Scientist: The target is an Enterococcus DUF5082 domain-containing protein: MSEEKKKDSLDEMIMLNRELQTVTDELDKNKKQIEKLEEADDITQQIYKENTDILDELAYYWKGDKANRFLYTAYEENEYDHKRAMNALDKAQYELEQEQKSLVKKEENLVDKQIKLRQESS

The starting design is an 85-residue minibinder: MKELFKRSRKLLRKAVKGIKEDAEGFVEEFEEILQELNDVLIELIEERPDFPAIFIVSQFISRVSRVKRALKAVKEEQEEEEEEE

Co-folded model of the target and the binder:
């Protein structure tokens, strides 16, 4: 009886350690994905600023009604695309942060189970 | 790939500053750069690289294409002005 319970407790602790390692690996992957998304956000802001800068230069060197119509459309397209890109990045950031919170909670639950199992074994 | 982006930025600035002087010549240079950018984009998609690289190349293609349309519009404008003489 005492030896059977010790073997069952050891088996459960081994399983909890494996699950905890899996969650830790998933948290590491999630953190790297968040870092990459932050880099993508910076790159996106730079790209759309460069797009605006080139349109501003075009407006300086090309004057007239045809130029004004072209530039009006180009500025609108650039602004629309920028907003779409930022909305997509915001959505991806939110999803990664929700995944992170879920994984942290799962990690906490596994640690709590380990603590309780150790207490029961002593 | 960084060298191609550097060349693209340089060509864009040059073409915008000279848009009234040599629009047709710049169109030809832009077509060459677009071919190179498209080749890089295809290679990136086939190797499944990270998202920023594909996005950056796509945005360079879009930017070059937009200025190329402006160059063509300037050429058309100049041809219309010459016919009125």
């Amino acid at each position: 009886m005492s030896e059977e319970k010790k073997k069952d407790s050891l088996d459960e602790m081994i399983m909890l350690n494996r699950e905890l390692q899996t969650v830790t690996d998933e948290l590491d992957k999630n953190k790297k994905q968040i870092e990459k998304l932050e880099e993508a956000d910076d790159i996106t802001q730079q790209i759309y600023k460069e797009n605006t800068d080139i349109l501003d230069e075009l407006a300086y060197y090309w004057k007239g009604d045809k130029a004004n119509r072209f530039l009006y459309t180009a500025y609108e397209e650039n602004e629309y695309d920028h907003k779409r890109a930022m909305n997509a990045l915001d959505k991806a950031q939110y999803e990664l942060e929700q995944e992170q919170k879920s994984l942290v909670k799962k990690e906490e639950n596994l640690v709590d189970k380990q603590i309780k199992l150790r207490q029961e074994s002593s | 790939m960084k060298e191609l982006f550097k060349r693209s930025r340089k060509l864009l600035r040059k073409a915008v500053k000279g848009i009234k002087e040599d629009a047709e010549g710049f169109v030809e240079e832009f077509e060459e750069i677009l071919q190179e950018l498209n080749d890089v984009l295809i290679e990136l998609i086939e190797e499944r690289p990270d998202f920023p690289a594909i996005f950056i190349v796509s945005q360079f293609i879009s930017r070059v294409s937009r200025v190329k349309r402006a160059l063509k519009a300037v050429k058309e404008e100049q041809e219309e002005e010459e016919e009125e003489e």

Where do they meet?

Colleague: Along a mostly helical site. Binder helix 1 lies against the target from E50 to W62, while helix 3 runs from target I43 and I47 toward F70, K66 and the loop residue W62. All structures and outcomes here are computed, not measured.

Scientist: How does predicted affinity change with the binder mutation F55N?

Colleague: It falls sharply. F55 rests against target T44 and I47, and with asparagine the binder cannot be placed reliably. A small polar side chain probably cannot replace the ring's nonpolar surface.

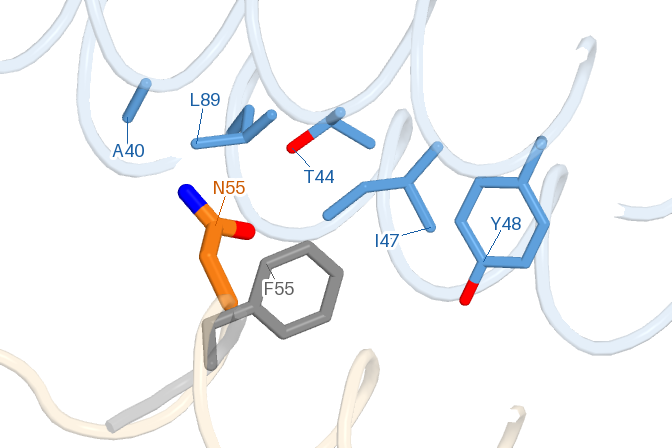
F55N overlaid on the earlier pose near target T44 and I47, with the old side chain gray, the new orange and target residues blue. Throughout, dashed lines are the polar contacts of just the one model drawn; a bond that most other predictions lack is treated as absent in the text.

Scientist: Suppose someone swaps in P52L/V74M/E76Y. Is that an upgrade?

Colleague: No, a large predicted downgrade. Beforehand, P52 has no stable partner, V74 touches target W62, and E76 pairs with target K66. Afterward, no dependable pose emerges, and no single mutation can be blamed.

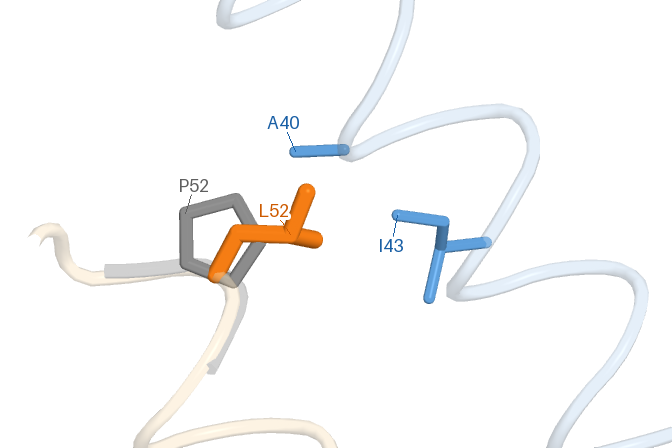
P52L overlaid on the earlier pose, with target A40 and I43.

Scientist: Is K17I worth synthesizing for tighter binding?

Colleague: No, it is predicted to bind far worse. K17 lies against target Y61, whereas isoleucine finds no lasting contact, perhaps lacking the reach. The binder shifts, losing packing against target I47, I54 and F70.

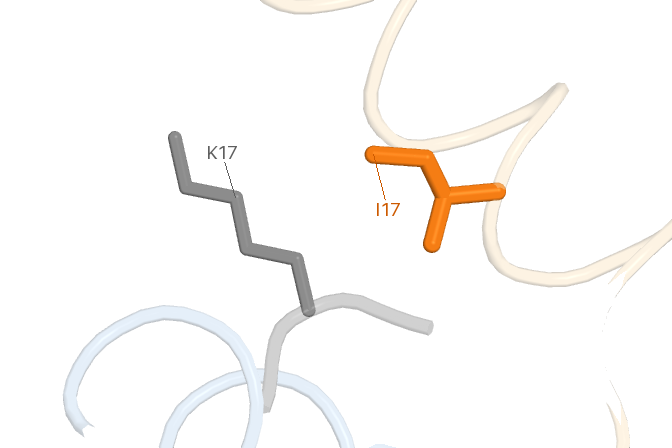
K17I with the old binder overlaid on the new pose and no target residue close enough to draw.

Scientist: What does V74I do to affinity?

Colleague: Predicted affinity falls. Both side chains touch target W62, but the binder moves, possibly to accommodate the extra carbon. Helix 3 gains contacts with target I47 and A92, while binder V16 leaves target I54 and L58, and binder K17 leaves target Y61.

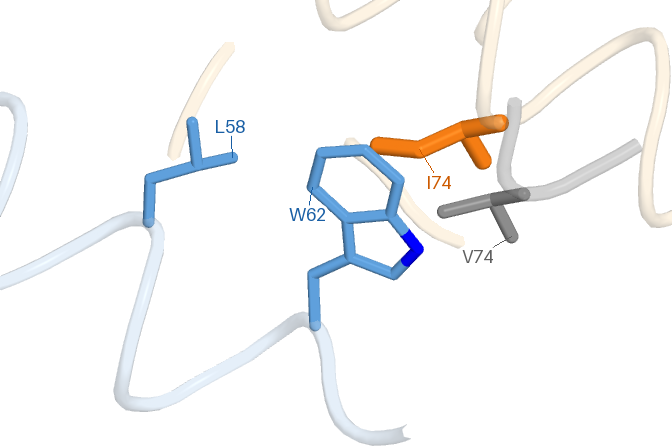
V74I beside target L58 and W62.

Scientist: Would R63Q be an upgrade?

Colleague: Yes, a predicted upgrade, making this candidate the incumbent, the design that further mutations build on. R63 forms a salt bridge with target E50 and hydrogen bonds with target N51 and the I47 backbone. Glutamine bonds to and nestles against N51, suggesting that a shorter, neutral side chain fits better. Elsewhere, packing rearranges and binder D50 pairs with target K36.

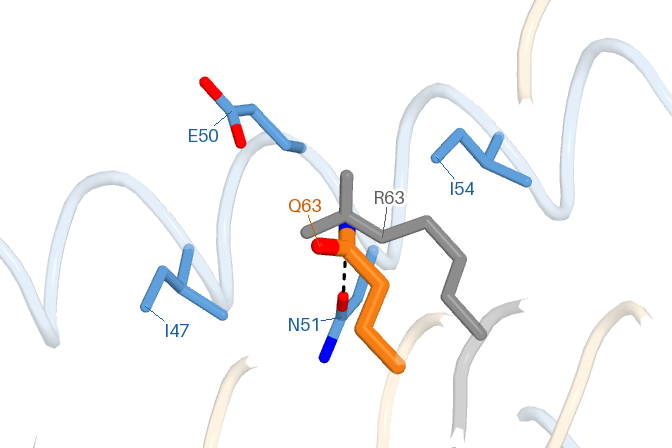
R63Q among target I47, E50, N51 and I54.

Scientist: Is I19S/P52W/Q59V worth making?

Colleague: No, expect far weaker binding. In the incumbent, I19 touches target L58 and Y61, P52 touches target K36 and L37, and Q59 hydrogen-bonds to target Y48. The candidate has no trustworthy pose. Lost packing, added bulk or the missing amide could each contribute.

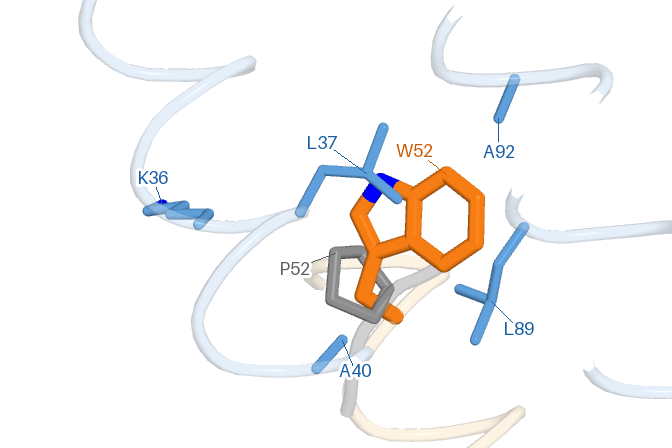
P52W near target K36, L37 and A40.

Scientist: Describe the effect of R66Y.

Colleague: Predicted affinity drops steeply. R66 forms salt bridges with target E77 and D81 and lies along A74 and N78. Tyrosine hydrogen-bonds to D81 and the backbone of E77 and N78, but a rigid, uncharged ring may suit this acidic patch poorly.

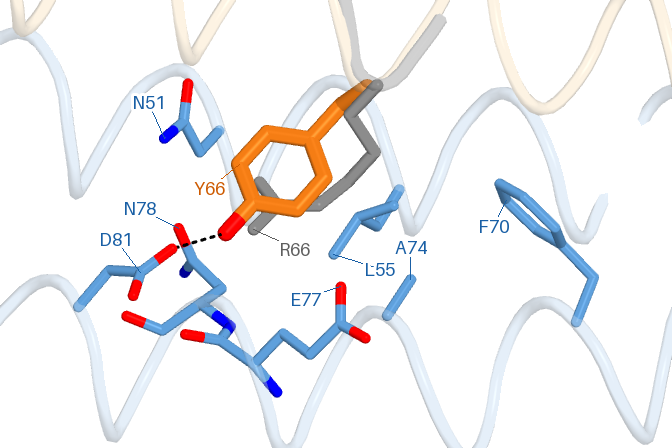
R66Y with target A74, E77, N78 and D81.

Scientist: Suppose V16H goes in. Does binding improve?

Colleague: No, the prediction is a major downgrade. V16 sits against target E57 and L58, and histidine leaves the binder's placement uncertain. It may be too large or polar for that spot.

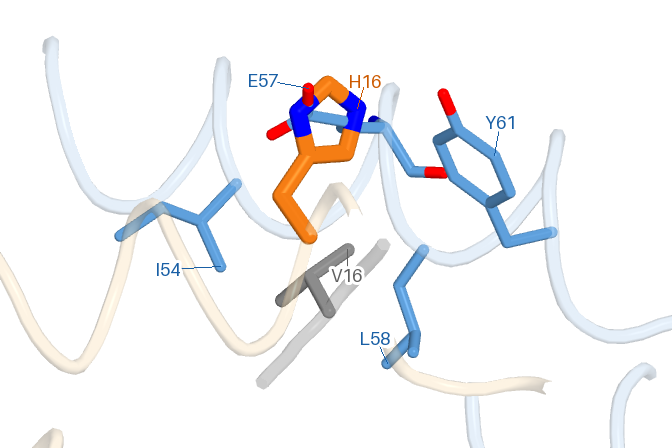
V16H overlaid on the earlier pose, near target E57 and L58.

Scientist: Does F55W/I56L/F60L merit synthesis?

Colleague: No, modelled binding is worse. F55 reaches target T44, A85, A88 and L89, while tryptophan keeps only A85. Position 56 trades target A40 for I47, retaining I43, and position 60 loses its glancing contact with I47. All remain hydrophobic, so shape seems to matter, though their effects cannot be separated.

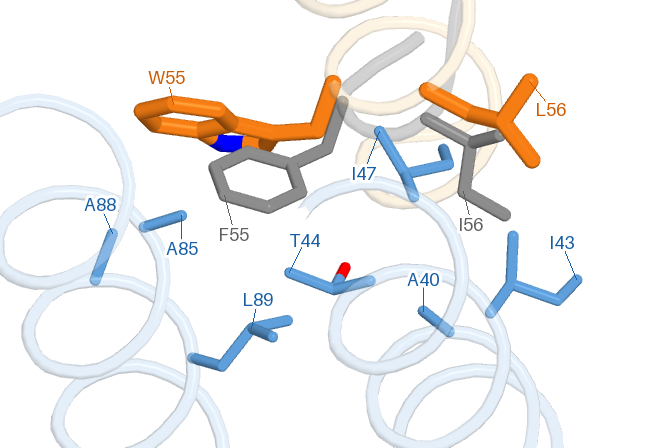
F55W/I56L among target A40, I43, I47 and A85.

Scientist: How does affinity respond to A73V?

Colleague: Predicted affinity holds steady, so the incumbent stays. Valine keeps alanine's contact with target W62 and adds K66, while binder E76 loses its salt bridge to that lysine. Gains and losses may cancel.

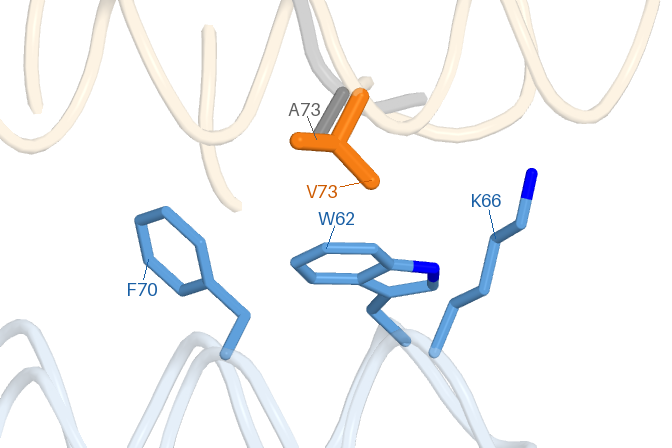
A73V beside target W62, K66 and F70.

Scientist: Is D50P/P52S/R66M an upgrade?

Colleague: No, more of a wash in the predictions, and it is not kept. Position 50 loses its salt bridge to target K36, and position 52 keeps K36 but loses L37. M66 leaves the acidic patch for target N51, I54 and L55. That new packing may compensate, so charge at 66 appears dispensable in this combination.

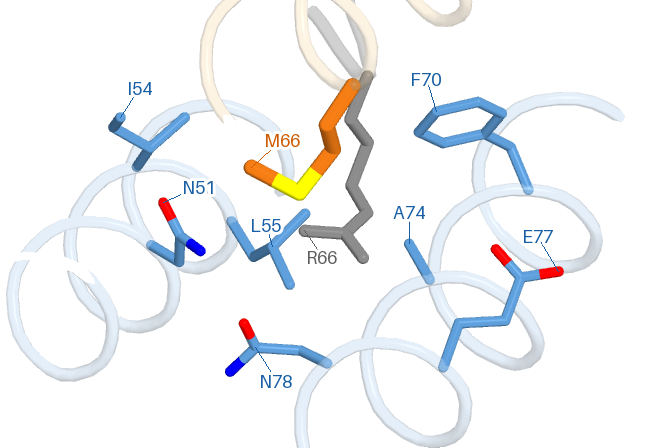
R66M with target N51, I54, L55 and E77.

Scientist: Is E76R worth synthesizing?

Colleague: Probably not, since predicted binding looks unchanged. The salt bridge to target K66 disappears and arginine finds no regular partner, suggesting that this pair contributes little.

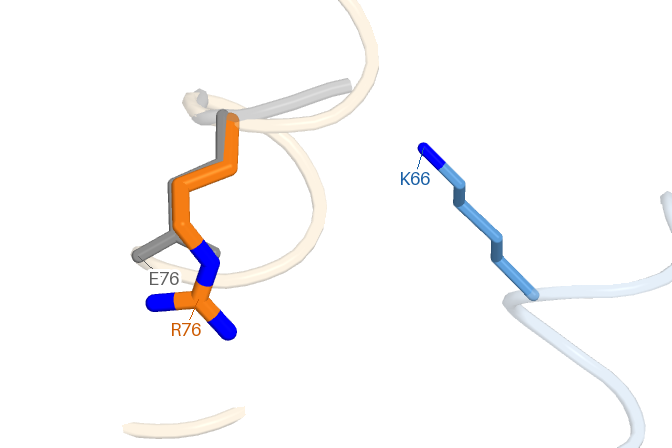
E76R near target K66.

Scientist: What happens to affinity with R69I?

Colleague: It is predicted to fall. Isoleucine preserves the contact with target F70 but gives up arginine's salt bridge to target E77, which plausibly matters more than the K66 pair. Binder F51 also parts from target A92.

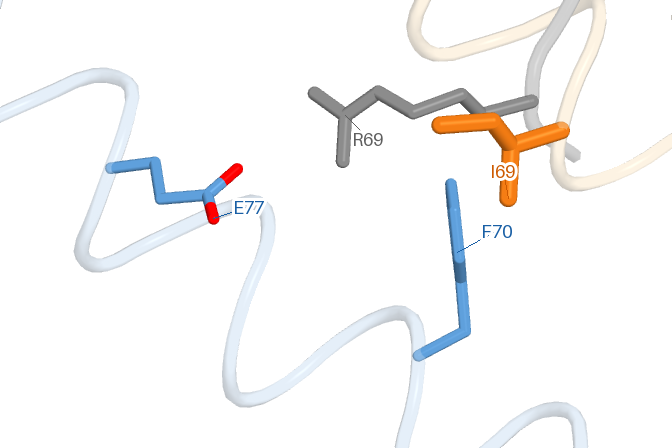
R69I beside target F70 and E77.

Scientist: Would swapping in I56V help?

Colleague: Yes, it is a computed upgrade and joins R63Q in the incumbent. Both residues lie against target A40 and I43, so the contacts do not explain the gain.

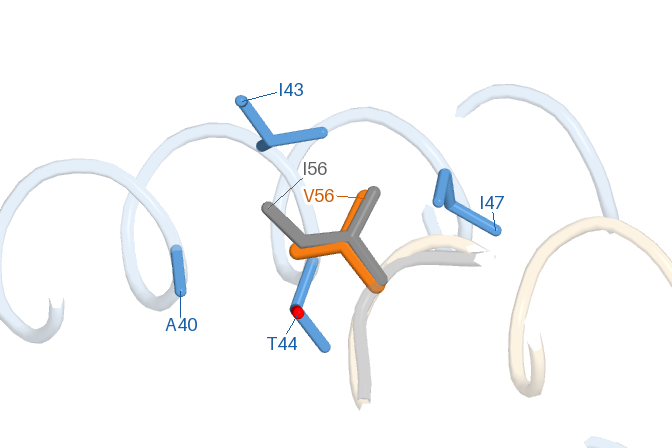
I56V near target A40 and I43.

Scientist: Is R9D/I19T/F60Y one to make?

Colleague: No, it is expected to bind far worse. R9's salt bridge with target E50 gives way to two neighboring negative charges. Threonine loses I19's contacts with target L58 and Y61, while Y60 keeps target I47 and adds I43. Repulsion and lost helix 1 packing are plausible causes, neither isolated.

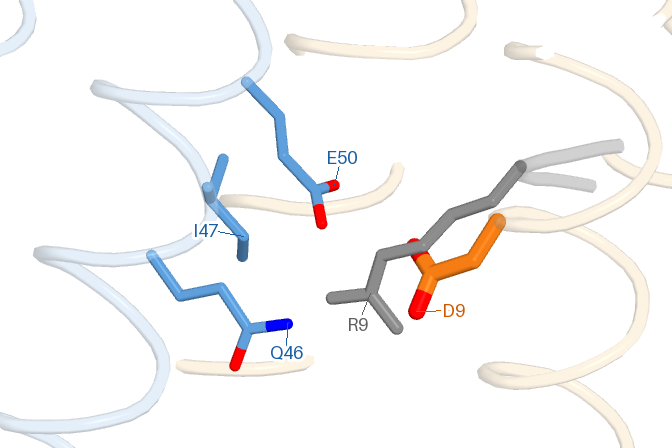
R9D with target Q46, I47 and E50.

Scientist: Describe the change with L12T/P52S/A53E.

Colleague: Predicted affinity rises, and this candidate becomes the incumbent. T12 retains leucine's contact with target I54. Like proline, S52 touches target K36, but it hydrogen-bonds to the L37 backbone where proline only packed against that residue. E53 forms a salt bridge with target K36, whereas alanine had no consistent partner. Binder Q63 also adds hydrogen bonds to target E50 and the I47 backbone. These polar contacts may help, but the credit belongs to the mutations jointly.

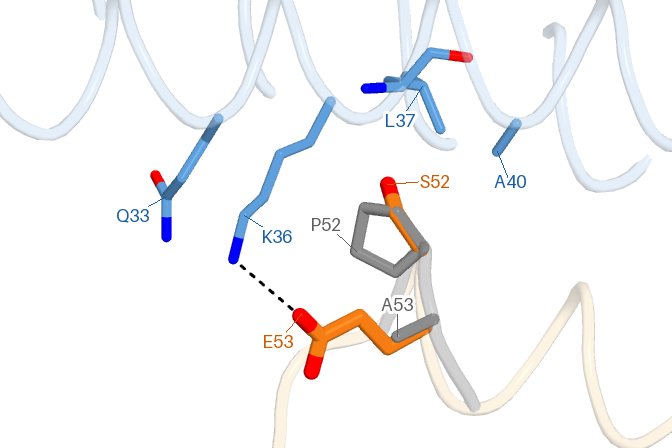
P52S/A53E near target Q33, K36, L37 and A40.

Scientist: Which design comes out best overall?

Colleague: The one carrying L12T/P52S/A53E/I56V/R63Q, with a confidently modelled interface and far better predicted binding than the start: MKELFKRSRKLTRKAVKGIKEDAEGFVEEFEEILQELNDVLIELIEERPDFSEIFVVSQFISQVSRVKRALKAVKEEQEEEEEEE

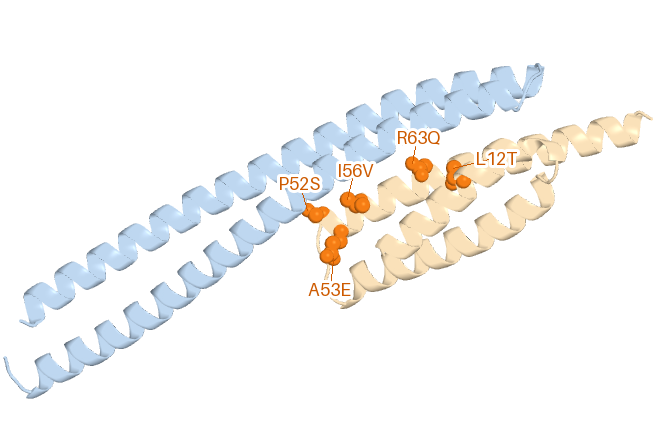
The final complex, with the target pale blue, the binder pale orange and side chains that differ from the start as orange spheres.

Scientist: What does this target want from a binder?

Colleague: The predictions favor closely fitted nonpolar contacts along both helices. On helix 3, that means F55 against target A85, A88 and L89, a compact V56 against target A40 and I43, and V74 against target W62. On helix 1, it means V16 against target L58 and the long chain of K17 against target Y61.

Among polar residues, they favor glutamine at 63 beside target N51 and arginine at 69 facing target E77. At 66, arginine suits target E77 and D81, though methionine is tolerated in one combination. Support for binder R9, T12, I19, S52 and E53 comes only from grouped mutations, while positions 73 and 76 show some latitude.

The predictions argue against asparagine at 55, histidine at 16, tyrosine at 66, and isoleucine at 17, 69 or 74, and more tentatively against an acidic residue facing target E50.